# Fitting an antibody to small side chains and exposed backbone

How does a binder grip a surface with few charges to pair with? This site on a DUF2190 family protein from Alphaproteobacteria is rich in glycine, alanine and leucine, and much of its polar chemistry lies in the backbone. All structures and outcomes here are computed predictions that have not been tested experimentally.

Target: MKNFIQEGRYLTVPAPYNVEAGDGLQVGQIFGVAAEAALSGDDVDIDTNGAYELDKAPSQAWGLGALVYWDDTNKYCTTTASGNLLIGAATAVVAGGAGDTLGSVRLNGSARANEAV

Starting antibody Fv: VH: QVQLVQSGAEVKETGESLNISCKVSGNGFLLNFFSWVRQMPGNGLEWMGRILPFIDMINYRPSFQGHVTISADKSTSTAYLQWRSLKASDTAMYYCARGEPEQEEDDSVGDIMDIWGQGTMVTVSS VL: EIVMTQSPLTLPVTPGAPASISCRSSQSVQLSDDYSLLDWYLQKPGQSPQLLIYLASNRFSGVPDRFSGSGSGTDFTLKISRVEAEDVGVYYCMQNLELIDFGQGTRLEIK

Predicted starting complex, target first:
């Protein structure tokens, strides 16, 4: 394929901070889940698609299919859209308790979907 | 204003395939659920399943899993309900409905079906 | 699946009288202490369904204040303080916590 560069699901990006495998990270308008640990500035492979259990804003209830955004300040997923990057949708209900700090998210894998917000 | 316009009535025979459509006018296709709801003659409403086009997330009522296929075409803002092989018991009115995300402060607390299509009557003779 | 049971199934009402429709779910439809994921819809004769009440008690835009919803957990009620001729139709409760299930419907009739 003459114009093929790479698959859009998996990307190599410079880690914006120290990450462990399974951490969410944002570079510009790209969000993905680190495949491995990396130090800030090192290349890391991220998965921009799929379903993951990710850190979630505490005290925030999620209905099934809620639109999920990444809060790059607090480094967690949130249903609050303002100032945050749309990354996917909730695949399970999560209660809004202070201890409910994990949520299941299906990632969108597409910059087009982020533009639609 | 957003409208849901469904395809016209269908008269079919058992074993035939069918694809009915729900076209969304205006904005609000990509980031909303679209549900299909069946109403058999003289009966109540029965939710069949839904799609969130933004990520192609499809939820089926288990009793319809494998009998129907729900899909969406983002380029035409159209949701579809499809049968590979119709049964006489598929005779019903079929509605599509948009699920608008409901926010209470920062909580996402569900979707409300605020806009409904006009319905598509499907008649299946044996 | 959550079974939604409405009563009565048919409700004849004199114009101007109050009406009350019950909806019971087979398991809790609470997202949290604050949120019951229970909605009410009306289908008037020959029409598509329309939303009346969401989150058990919130009236949707344009719905008259004679309609009110209440309840939590598994027991919910829709009340109409004074029934009008335009209120004729079939009323459905719906849960949206675990996918979606409708009640069997309550037909409101003017007698």
């Amino acid at each position: 394929m003459k114009n093929f560069i790479q698959e859009g699901r998996y990307l190599t990006v410079p880690a914006p901070y120290n990450v462990e495998a399974g951490d969410g990270l944002q570079v510009g308008q790209i969000f993905g889940v680190a495949a491995e640990a990396a130090l800030s500035g090192d290349d890391v492979d991220i998965d921009t698609n799929g379903a993951y259990e990710l850190d979630k804003a505490p005290s925030q209830a999620w209905g099934l299919g809620a639109l999920v955004y990444w809060d790059d300040t607090n480094k967690y997923c949130t249903t609050t859209a303002s100032g945050n990057l749309l990354i996917g949708a909730a695949t399970a209900v999560v209660a809004g308790g202070a201890g409910d700090t994990l949520g299941s998210v299906r990632l969108n894998g597409s910059a087009r979907a982020n533009e639609a917000v | 204003q957003v409208q849901l316009v469904q395809s016209g009535a269908e008269v079919k025979e058992t074993g035939e395939s069918l694809n009915i459509s729900c076209k969304v006018s205006g904005n609000g296709f990509l980031l909303n659920f679209f549900s299909w709801v069946r109403q058999m003659p003289g009966n109540g409403l029965e939710w069949m399943g839904r799609i969130l086009p933004f990520i192609d997330m499809i939820n089926y009522r288990p009793s319809f899993q494998g009998h129907v296929t729900i899909s969406a075409d983002k380029s035409t803002s159209t949701a579809y309900l499809q049968w590979r092989s119709l049964k006489a018991s598929d005779t019903a009115m079929y509605y599509c409905a948009r699920g608008e995300p409901e926010q209470e402060e920062d909580d996402s607390v569900g979707d409300i079906m605020d806009i409904w299509g006009q319905g598509t009557m499907v008649t299946v003779s044996s | 699946e959550i079974v939604m049971t409405q009563s009565p199934l048919t409700l004849p009402v004199t114009p101007g009288a109050p009406a009350s429709i019950s909806c019971r779910s087979s398991q809790s439809v609470q997202l949290s202490d604050d949120y019951s994921l229970l909605d009410w819809y009306l289908q008037k004769p020959g029409q598509s369904p329309q939303l009346l009440i969401y989150l058990a008690s919130n009236r949707f835009s344009g719905v008259p204040d004679r309609f009110s919803g209440s309840g939590s957990g598994t027991d919910f009620t829709l009340k109409i303080s004074r029934v009008e001729a335009e209120d004729v139709g079939v009323y459905y409760c719906m849960q949206n916590l675990e996918l979606i299930d409708f009640g069997q419907g309550t037909r409101l009739e003017i007698k």

Binder residues are marked VH or VL and numbered sequentially along each chain. Each step is compared with the baseline, the best design so far, and its changes carry forward only if it becomes the new baseline.

## The VH loops and the target's strands

Step 1 is VH Glu105Asp, at a CDR-H3 position with no stable target contact. With this change in place, the binder is predicted to roughly match the baseline. The aspartate finds no partner either, which probably explains why shortening the acid matters little.

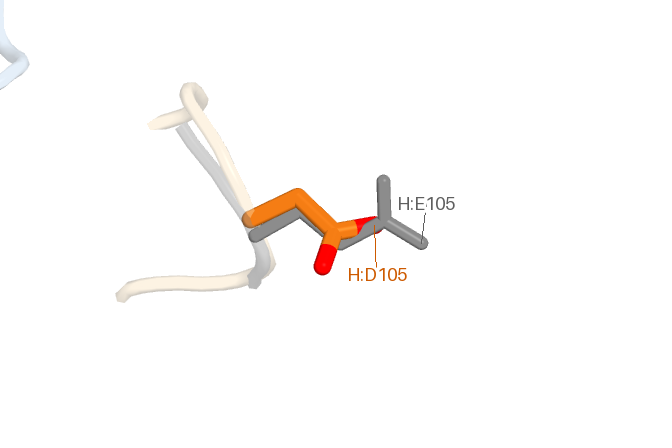
VH Glu105Asp, with the old side chain gray and the new one orange; target residues, otherwise blue, are too distant to appear. The close-ups each come from a single predicted structure, whose polar contacts are dashed; the text follows the consensus of the predictions, so the two can differ.

Step 2 is VH Leu31Phe + Arg50Val + Ile55Pro + Ser108Gly. VH Leu31 rests on target Leu67, VH Arg50 grazes Leu64, and the backbones of VH Ile55 and Ser108 hydrogen-bond to target Arg106 and Ala61/Gly63, respectively. Once these changes are in the sequence, predicted affinity is far lower. No reliable binding arrangement emerges. Proline restricts a backbone and glycine loosens it, so distorted loops are one possible cause.

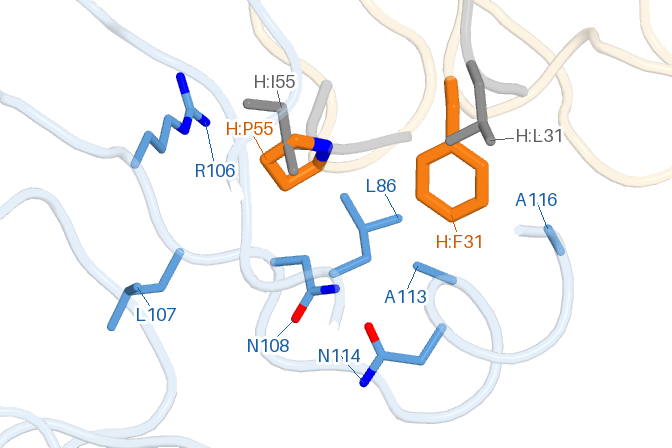
VH Leu31Phe + Ile55Pro, overlaid on the baseline pose near target Leu86, Arg106 and Asn108.

Step 3, VH Phe54Leu, replaces a ring lying against target Leu67, Leu86, Gly88, Asn108 and Ala113. The variant, modelled in complex with the target, seems about as strong a binder. Leucine keeps the Leu86, Gly88 and Asn108 contacts, although VH Ile55 loses its hydrogen bond to target Arg106. This patch apparently does not require a ring.

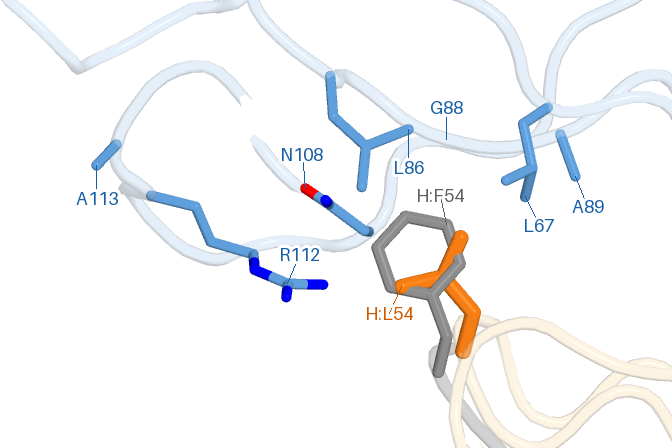
VH Phe54Leu among target Leu67, Leu86, Gly88 and Asn108.

Step 4 is VH Phe33Trp + Asn59Phe + Gln103His + Asp107Phe. In that order, the old residues cover target Gly65, brush Leu64, brush Thr79, and contact Gln60 while hydrogen-bonding to Ala61. Against the target, this form is predicted to perform better, and it becomes the baseline.

VH Trp33 covers target Gly65 and hydrogen-bonds to its backbone, which a phenylalanine ring cannot do. VH Phe59 meets target Leu64, VH Phe107 meets Ala61, and VH His103 has no lasting partner. The pose shifts: VH Arg50 bonds to the target's Leu64 backbone, VH Leu52 and Met57 reach Leu67 and Thr91, and VH Asp106 loses its bonds to Gln60, Thr79 and Thr80. A closer fit around target Leu64 and Gly65 plausibly helps, but no single change can take the credit.

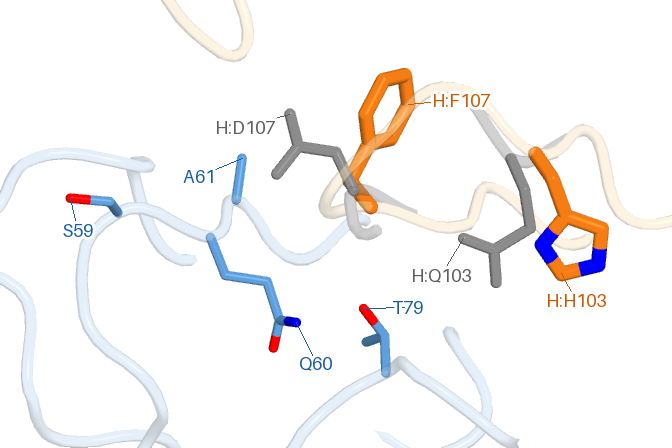
VH Asp107Phe + Gln103His near target Gln60, Ala61 and Thr79.

## CDR-H1, CDR-H2 and their neighbours

Step 5 is VH Leu31Tyr + Met57Phe + Phe59Asn + Phe107Gly, replacing residues that touch target Leu86, Thr91, Leu64 and Ala61, respectively. With these in place, the binder is expected to underperform the baseline. The new rings reach more of the target, but VH Asn59 only skims Leu64 and VH Gly107 loses contact. The VH Trp33 hydrogen bond moves to target Leu64, and that of VH Arg50 disappears. These disturbances may outweigh the added packing.

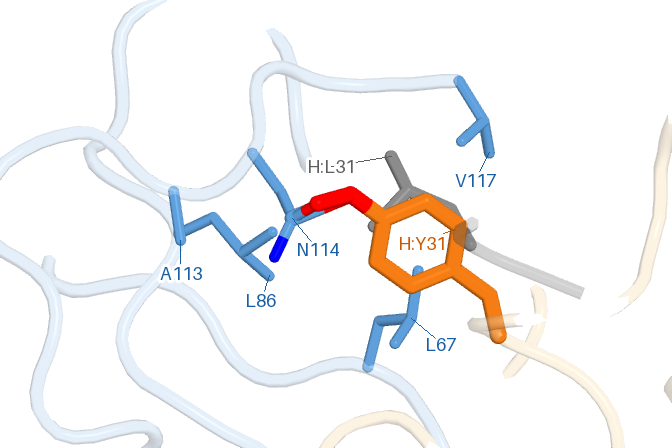
VH Leu31Tyr beside target Leu67, Leu86 and Val117.

Step 6 is VH Trp33Ile + Phe54Ile + Asp56Pro + Asp106Gln. The old residues respectively bond to target Gly65, cover the Leu86 patch, graze Arg106 and pair backbones with Ala61. Once these changes are made, computed affinity falls sharply. The model cannot place the binder with confidence, so losing the indole's hydrogen bond is only one candidate cause.

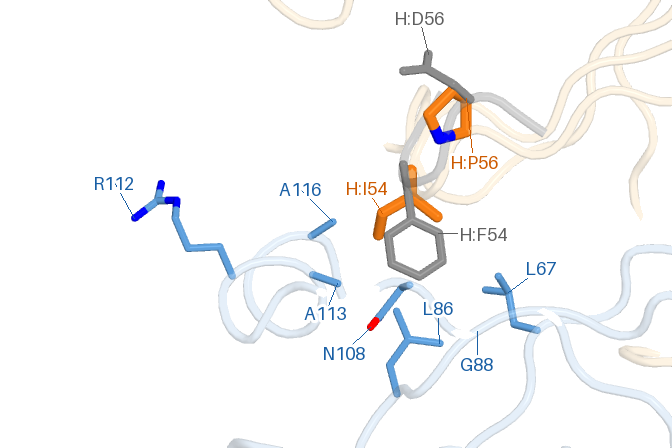
VH Phe54Ile + Asp56Pro with target Leu86, Gly88 and Asn108.

Step 7, VH Trp33Leu, changes only the residue bonded to target Gly65. The modelled variant appears to be a weaker binder. Leucine hardly reaches target Leu64 and Gly65, VH Met57 leaves Thr91, and VH Lys74 approaches the like-charged target Arg112. Tryptophan probably suits this spot because glycine leaves room for a flat ring to lie close and donate a hydrogen bond.

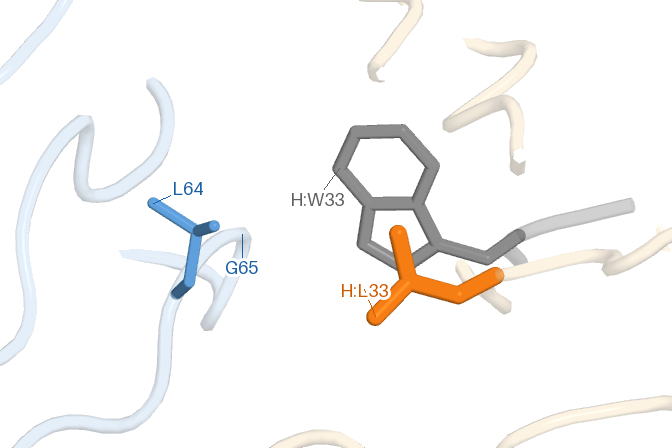
VH Trp33Leu beside target Leu64 and Gly65.

Step 8 is VH Arg50Phe + VH Ile55Asp + VH Ser108Gln + VL Leu99Arg. The old residues respectively bond to target Leu64, lie against Arg106 and Asn108, touch Thr79 and skim Leu64. Against the target, this form is predicted to perform worse than the baseline. VH Gln108 reaches target Ala66 and bonds to the Leu67 backbone, VH Asp55 keeps its packing partners, and VL Arg99 stays marginal. The hydrogen bonds from VH positions 50 and 55 vanish, which may cost more than is gained.

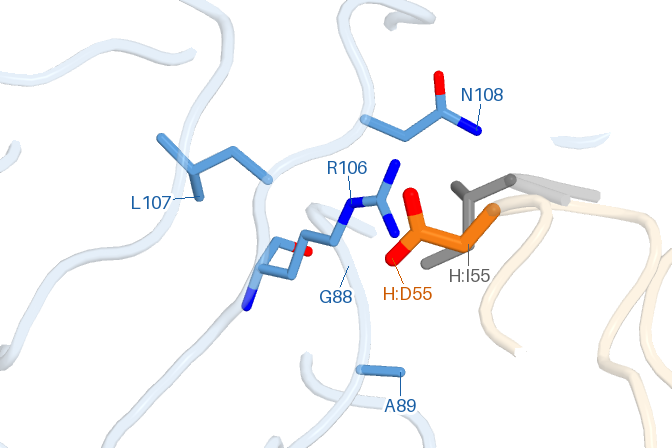
VH Ile55Asp near target Arg106 and Asn108.

Step 9, VH Phe59Asn + Ser108Glu, alters residues touching target Leu64 and Thr79. With both in place, the binder is predicted to fall short of the baseline. VH Glu108 meets target Ala66 and bonds to the Leu67 backbone, while VH Asn59 loses contact. As in step 5, a small polar amide seems a poor cover for leucine, though neither step isolates it.

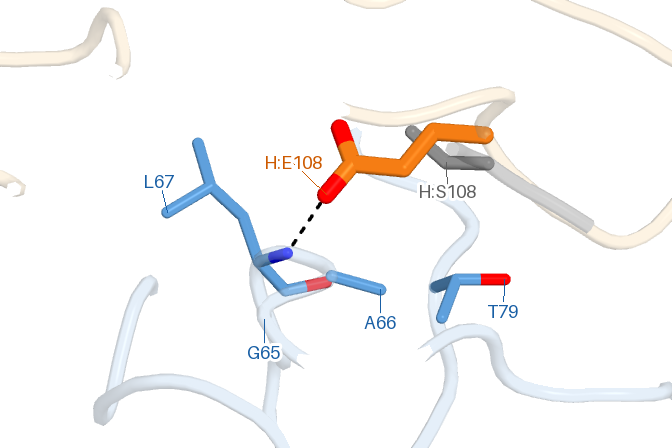
VH Ser108Glu near target Ala66, Leu67 and Thr79.

Step 10 is VH Phe54Ile + Ile55Val, a pair spanning target Leu86, Gly88, Arg106 and Asn108. Once both are in the sequence, expected affinity is lower. VH Ile54 touches target Leu86 and Ala113, and VH Val55 keeps the bond to Arg106, but VH Leu31 and Met57 lose their hold on Leu86 and Thr91. Since both replacements are hydrophobic, shape probably matters.

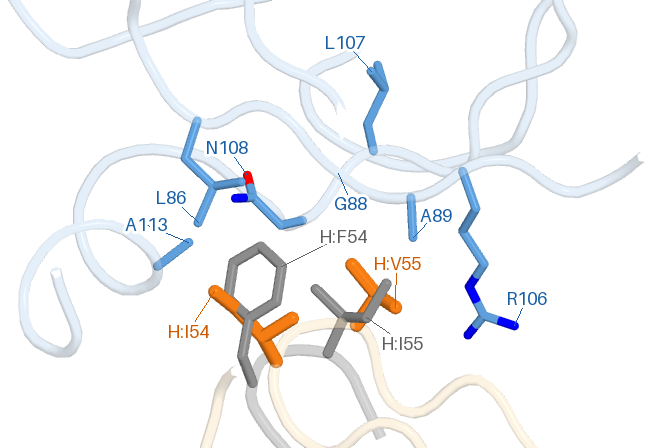
VH Phe54Ile + Ile55Val against target Leu86, Gly88, Arg106 and Asn108.

Step 11 is VH Ile55Asp + Asp56Glu + Phe59Tyr + Phe107Met. The first two positions adjoin target Arg106, and the others touch Leu64 and Ala61. The modelled variant seems a far weaker binder. It has no trustworthy pose to explain the loss, although it shares with step 8 an acid in place of the hydrophobic VH Ile55.

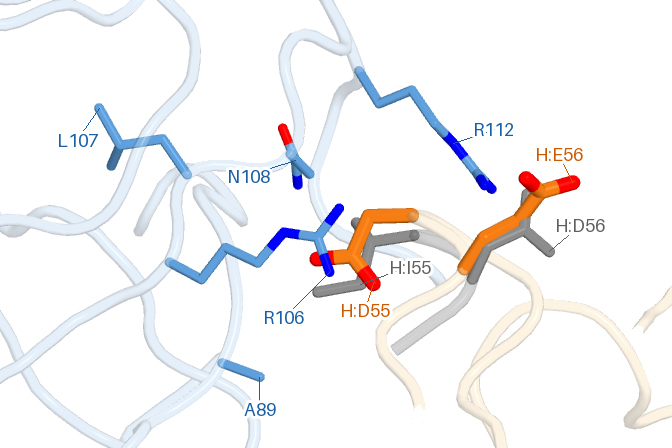
VH Ile55Asp + Asp56Glu with target Arg106, Asn108 and Arg112.

Step 12, VH Leu31Trp + Trp33Ser, changes the residues on target Leu86 and Gly65. Against the target, this form is computed to perform far worse. Its placement is uncertain, but the result fits steps 6 and 7, which also remove VH Trp33. A tryptophan two positions away apparently cannot substitute.

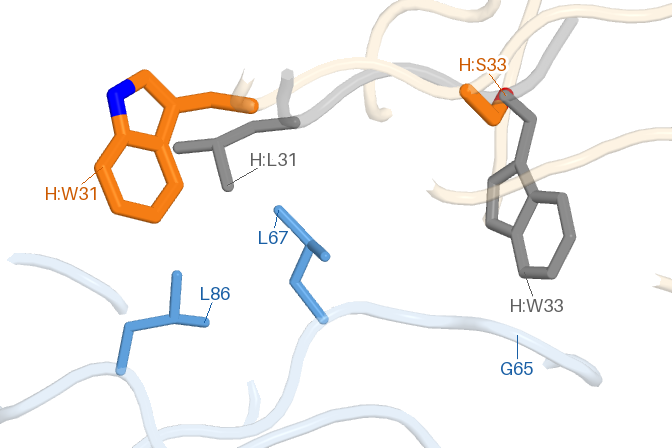
VH Leu31Trp + Trp33Ser with target Gly65, Leu67 and Leu86.

## CDR-H3 and CDR-L1 around the target's Ala61 loop

Step 13 is VH Pro101Tyr + Phe107Gly. The proline has no regular partner, and the phenylalanine rests on target Ala61. With these changes in place, the binder is predicted to outperform the baseline and replaces it.

VH Tyr101 lies across target Leu64, Gly65 and Ala66 and hydrogen-bonds to the Leu64 backbone. VH Gly107 makes only glancing contact, while VH Val109 and VL Tyr35 now meet target Ala61, and VL Leu31 trades target Trp62 for Ala95. Tyrosine may work as VH Trp33 does, pairing a flat ring with a donor, though the glycine may also help by making room.

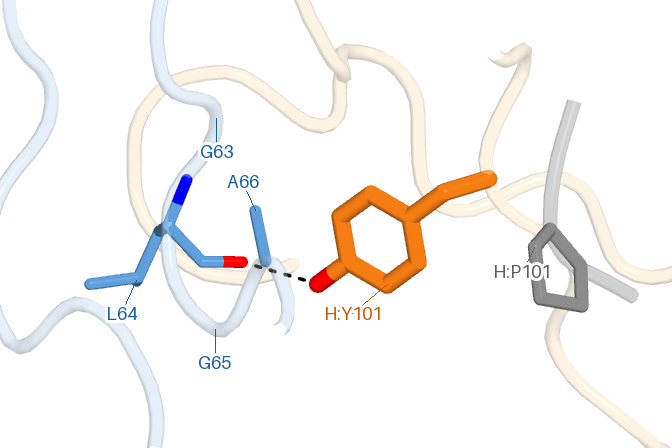
VH Pro101Tyr beside target Gly63, Leu64, Gly65 and Ala66.

Step 14, VL Ser36Asn, changes a CDR-L1 residue with no persistent target contact. Once it is in the sequence, predicted affinity is higher, and this design becomes the baseline. The asparagine also stays off the target. Elsewhere, VH His103 settles against target Thr79 and bonds to its backbone, while VH Phe54 releases Leu67 and Gly88. The benefit is presumably indirect, and the contacts do not show how it arises.

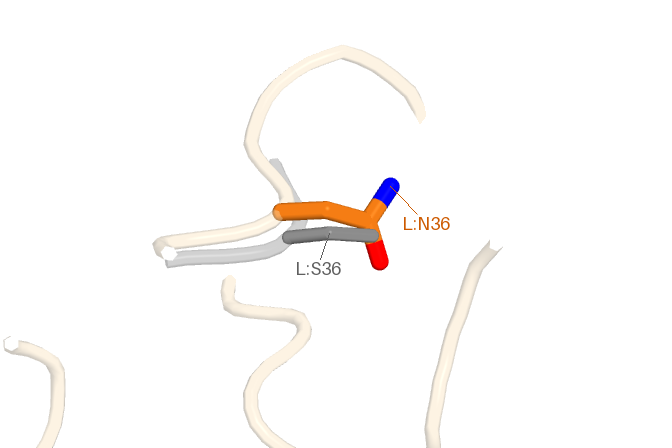
VL Ser36Asn, with no target residue near enough to draw.

Step 15 is VH Glu105Asp + Val109Leu. The glutamate brushes target Ser59 and Gln60, and the valine sits against Ala61 and Gly63. The variant, modelled with the target, seems to bind more weakly. VH Asp105 loses contact, VH Leu109 keeps only Ala61, and VH His103 leaves target Thr79. The larger leucine is the likelier cause, since VH Glu105Asp alone is neutral in step 1, albeit on another baseline.

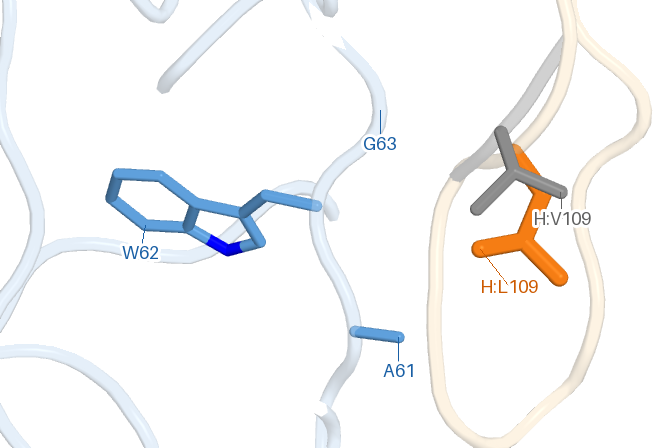
VH Val109Leu near target Ala61, Trp62 and Gly63.

Step 16, VH Tyr101Leu, replaces the ring spanning target Leu64 to Ala66. Against the target, this form is expected to perform worse than the baseline. Leucine touches target Gly63, Gly65 and Ala66 but neither contacts nor bonds to Leu64. This single change suggests that tyrosine's ring, hydroxyl or both add something beyond hydrophobic contact alone.

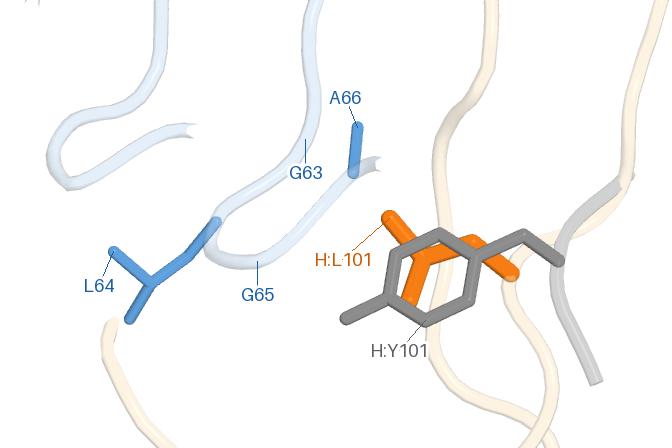
VH Tyr101Leu beside target Gly63, Leu64, Gly65 and Ala66.

Step 17 is VH Gly110Pro, at a position without a stable target partner. With proline in place, the binder is predicted to underperform the baseline. It gains contact with target Gly63, but VH Tyr101 and His103 lose their packing against Leu64 and Thr79. The loop may need glycine's freedom to position those side chains.

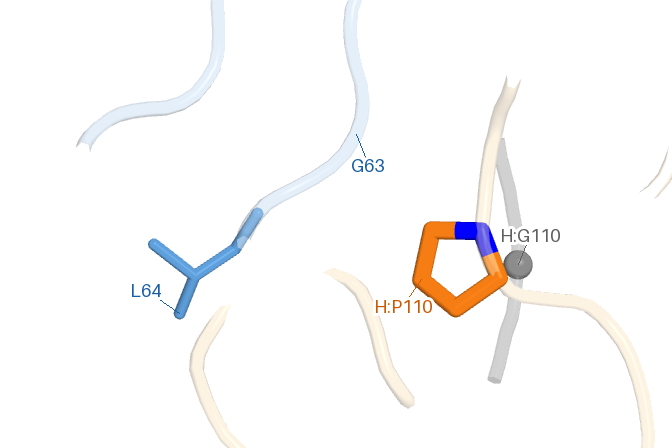
VH Gly110Pro near target Gly63 and Leu64.

## The interface as a whole

The best design comes from step 14 and is predicted to bind far better than the start. It carries VH Phe33Trp + Asn59Phe + Pro101Tyr + Gln103His + Asp107Gly, together with VL Ser36Asn.

Final design: VH: QVQLVQSGAEVKETGESLNISCKVSGNGFLLNWFSWVRQMPGNGLEWMGRILPFIDMIFYRPSFQGHVTISADKSTSTAYLQWRSLKASDTAMYYCARGEYEHEEDGSVGDIMDIWGQGTMVTVSS VL: EIVMTQSPLTLPVTPGAPASISCRSSQSVQLSDDYNLLDWYLQKPGQSPQLLIYLASNRFSGVPDRFSGSGSGTDFTLKISRVEAEDVGVYYCMQNLELIDFGQGTRLEIK

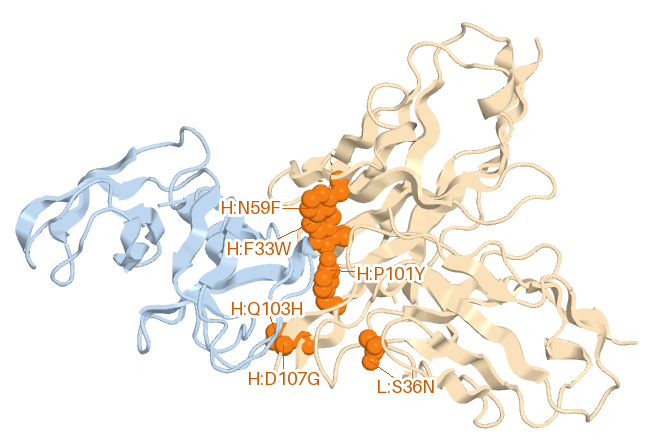
The final complex, with the target pale blue, the binder pale orange and side chains that differ from the start as orange spheres.

The predictions favor aromatic hydrogen-bond donors over the backbone of target Leu64 and Gly65. VH Trp33 and Tyr101 have the clearest support, since leucine alone at either position lowers predicted binding. VH Arg50 as another donor and VH Phe59 as a cover for Leu64 also appear useful, though that evidence comes from combined changes.

Around this centre, the models favor hydrophobic VH residues 54 and 55 against target Leu86, Arg106 and Asn108, and a compact VH Val109 at the Ala61 loop. VH Asp106 and Ser108 pair backbones with that loop, VH His103 bonds to target Thr79, and VL Asn36 seems to help indirectly. The predictions argue against shrinking the central rings or stiffening VH Gly110 and, less firmly, against aspartate at VH 55 or asparagine at VH 59.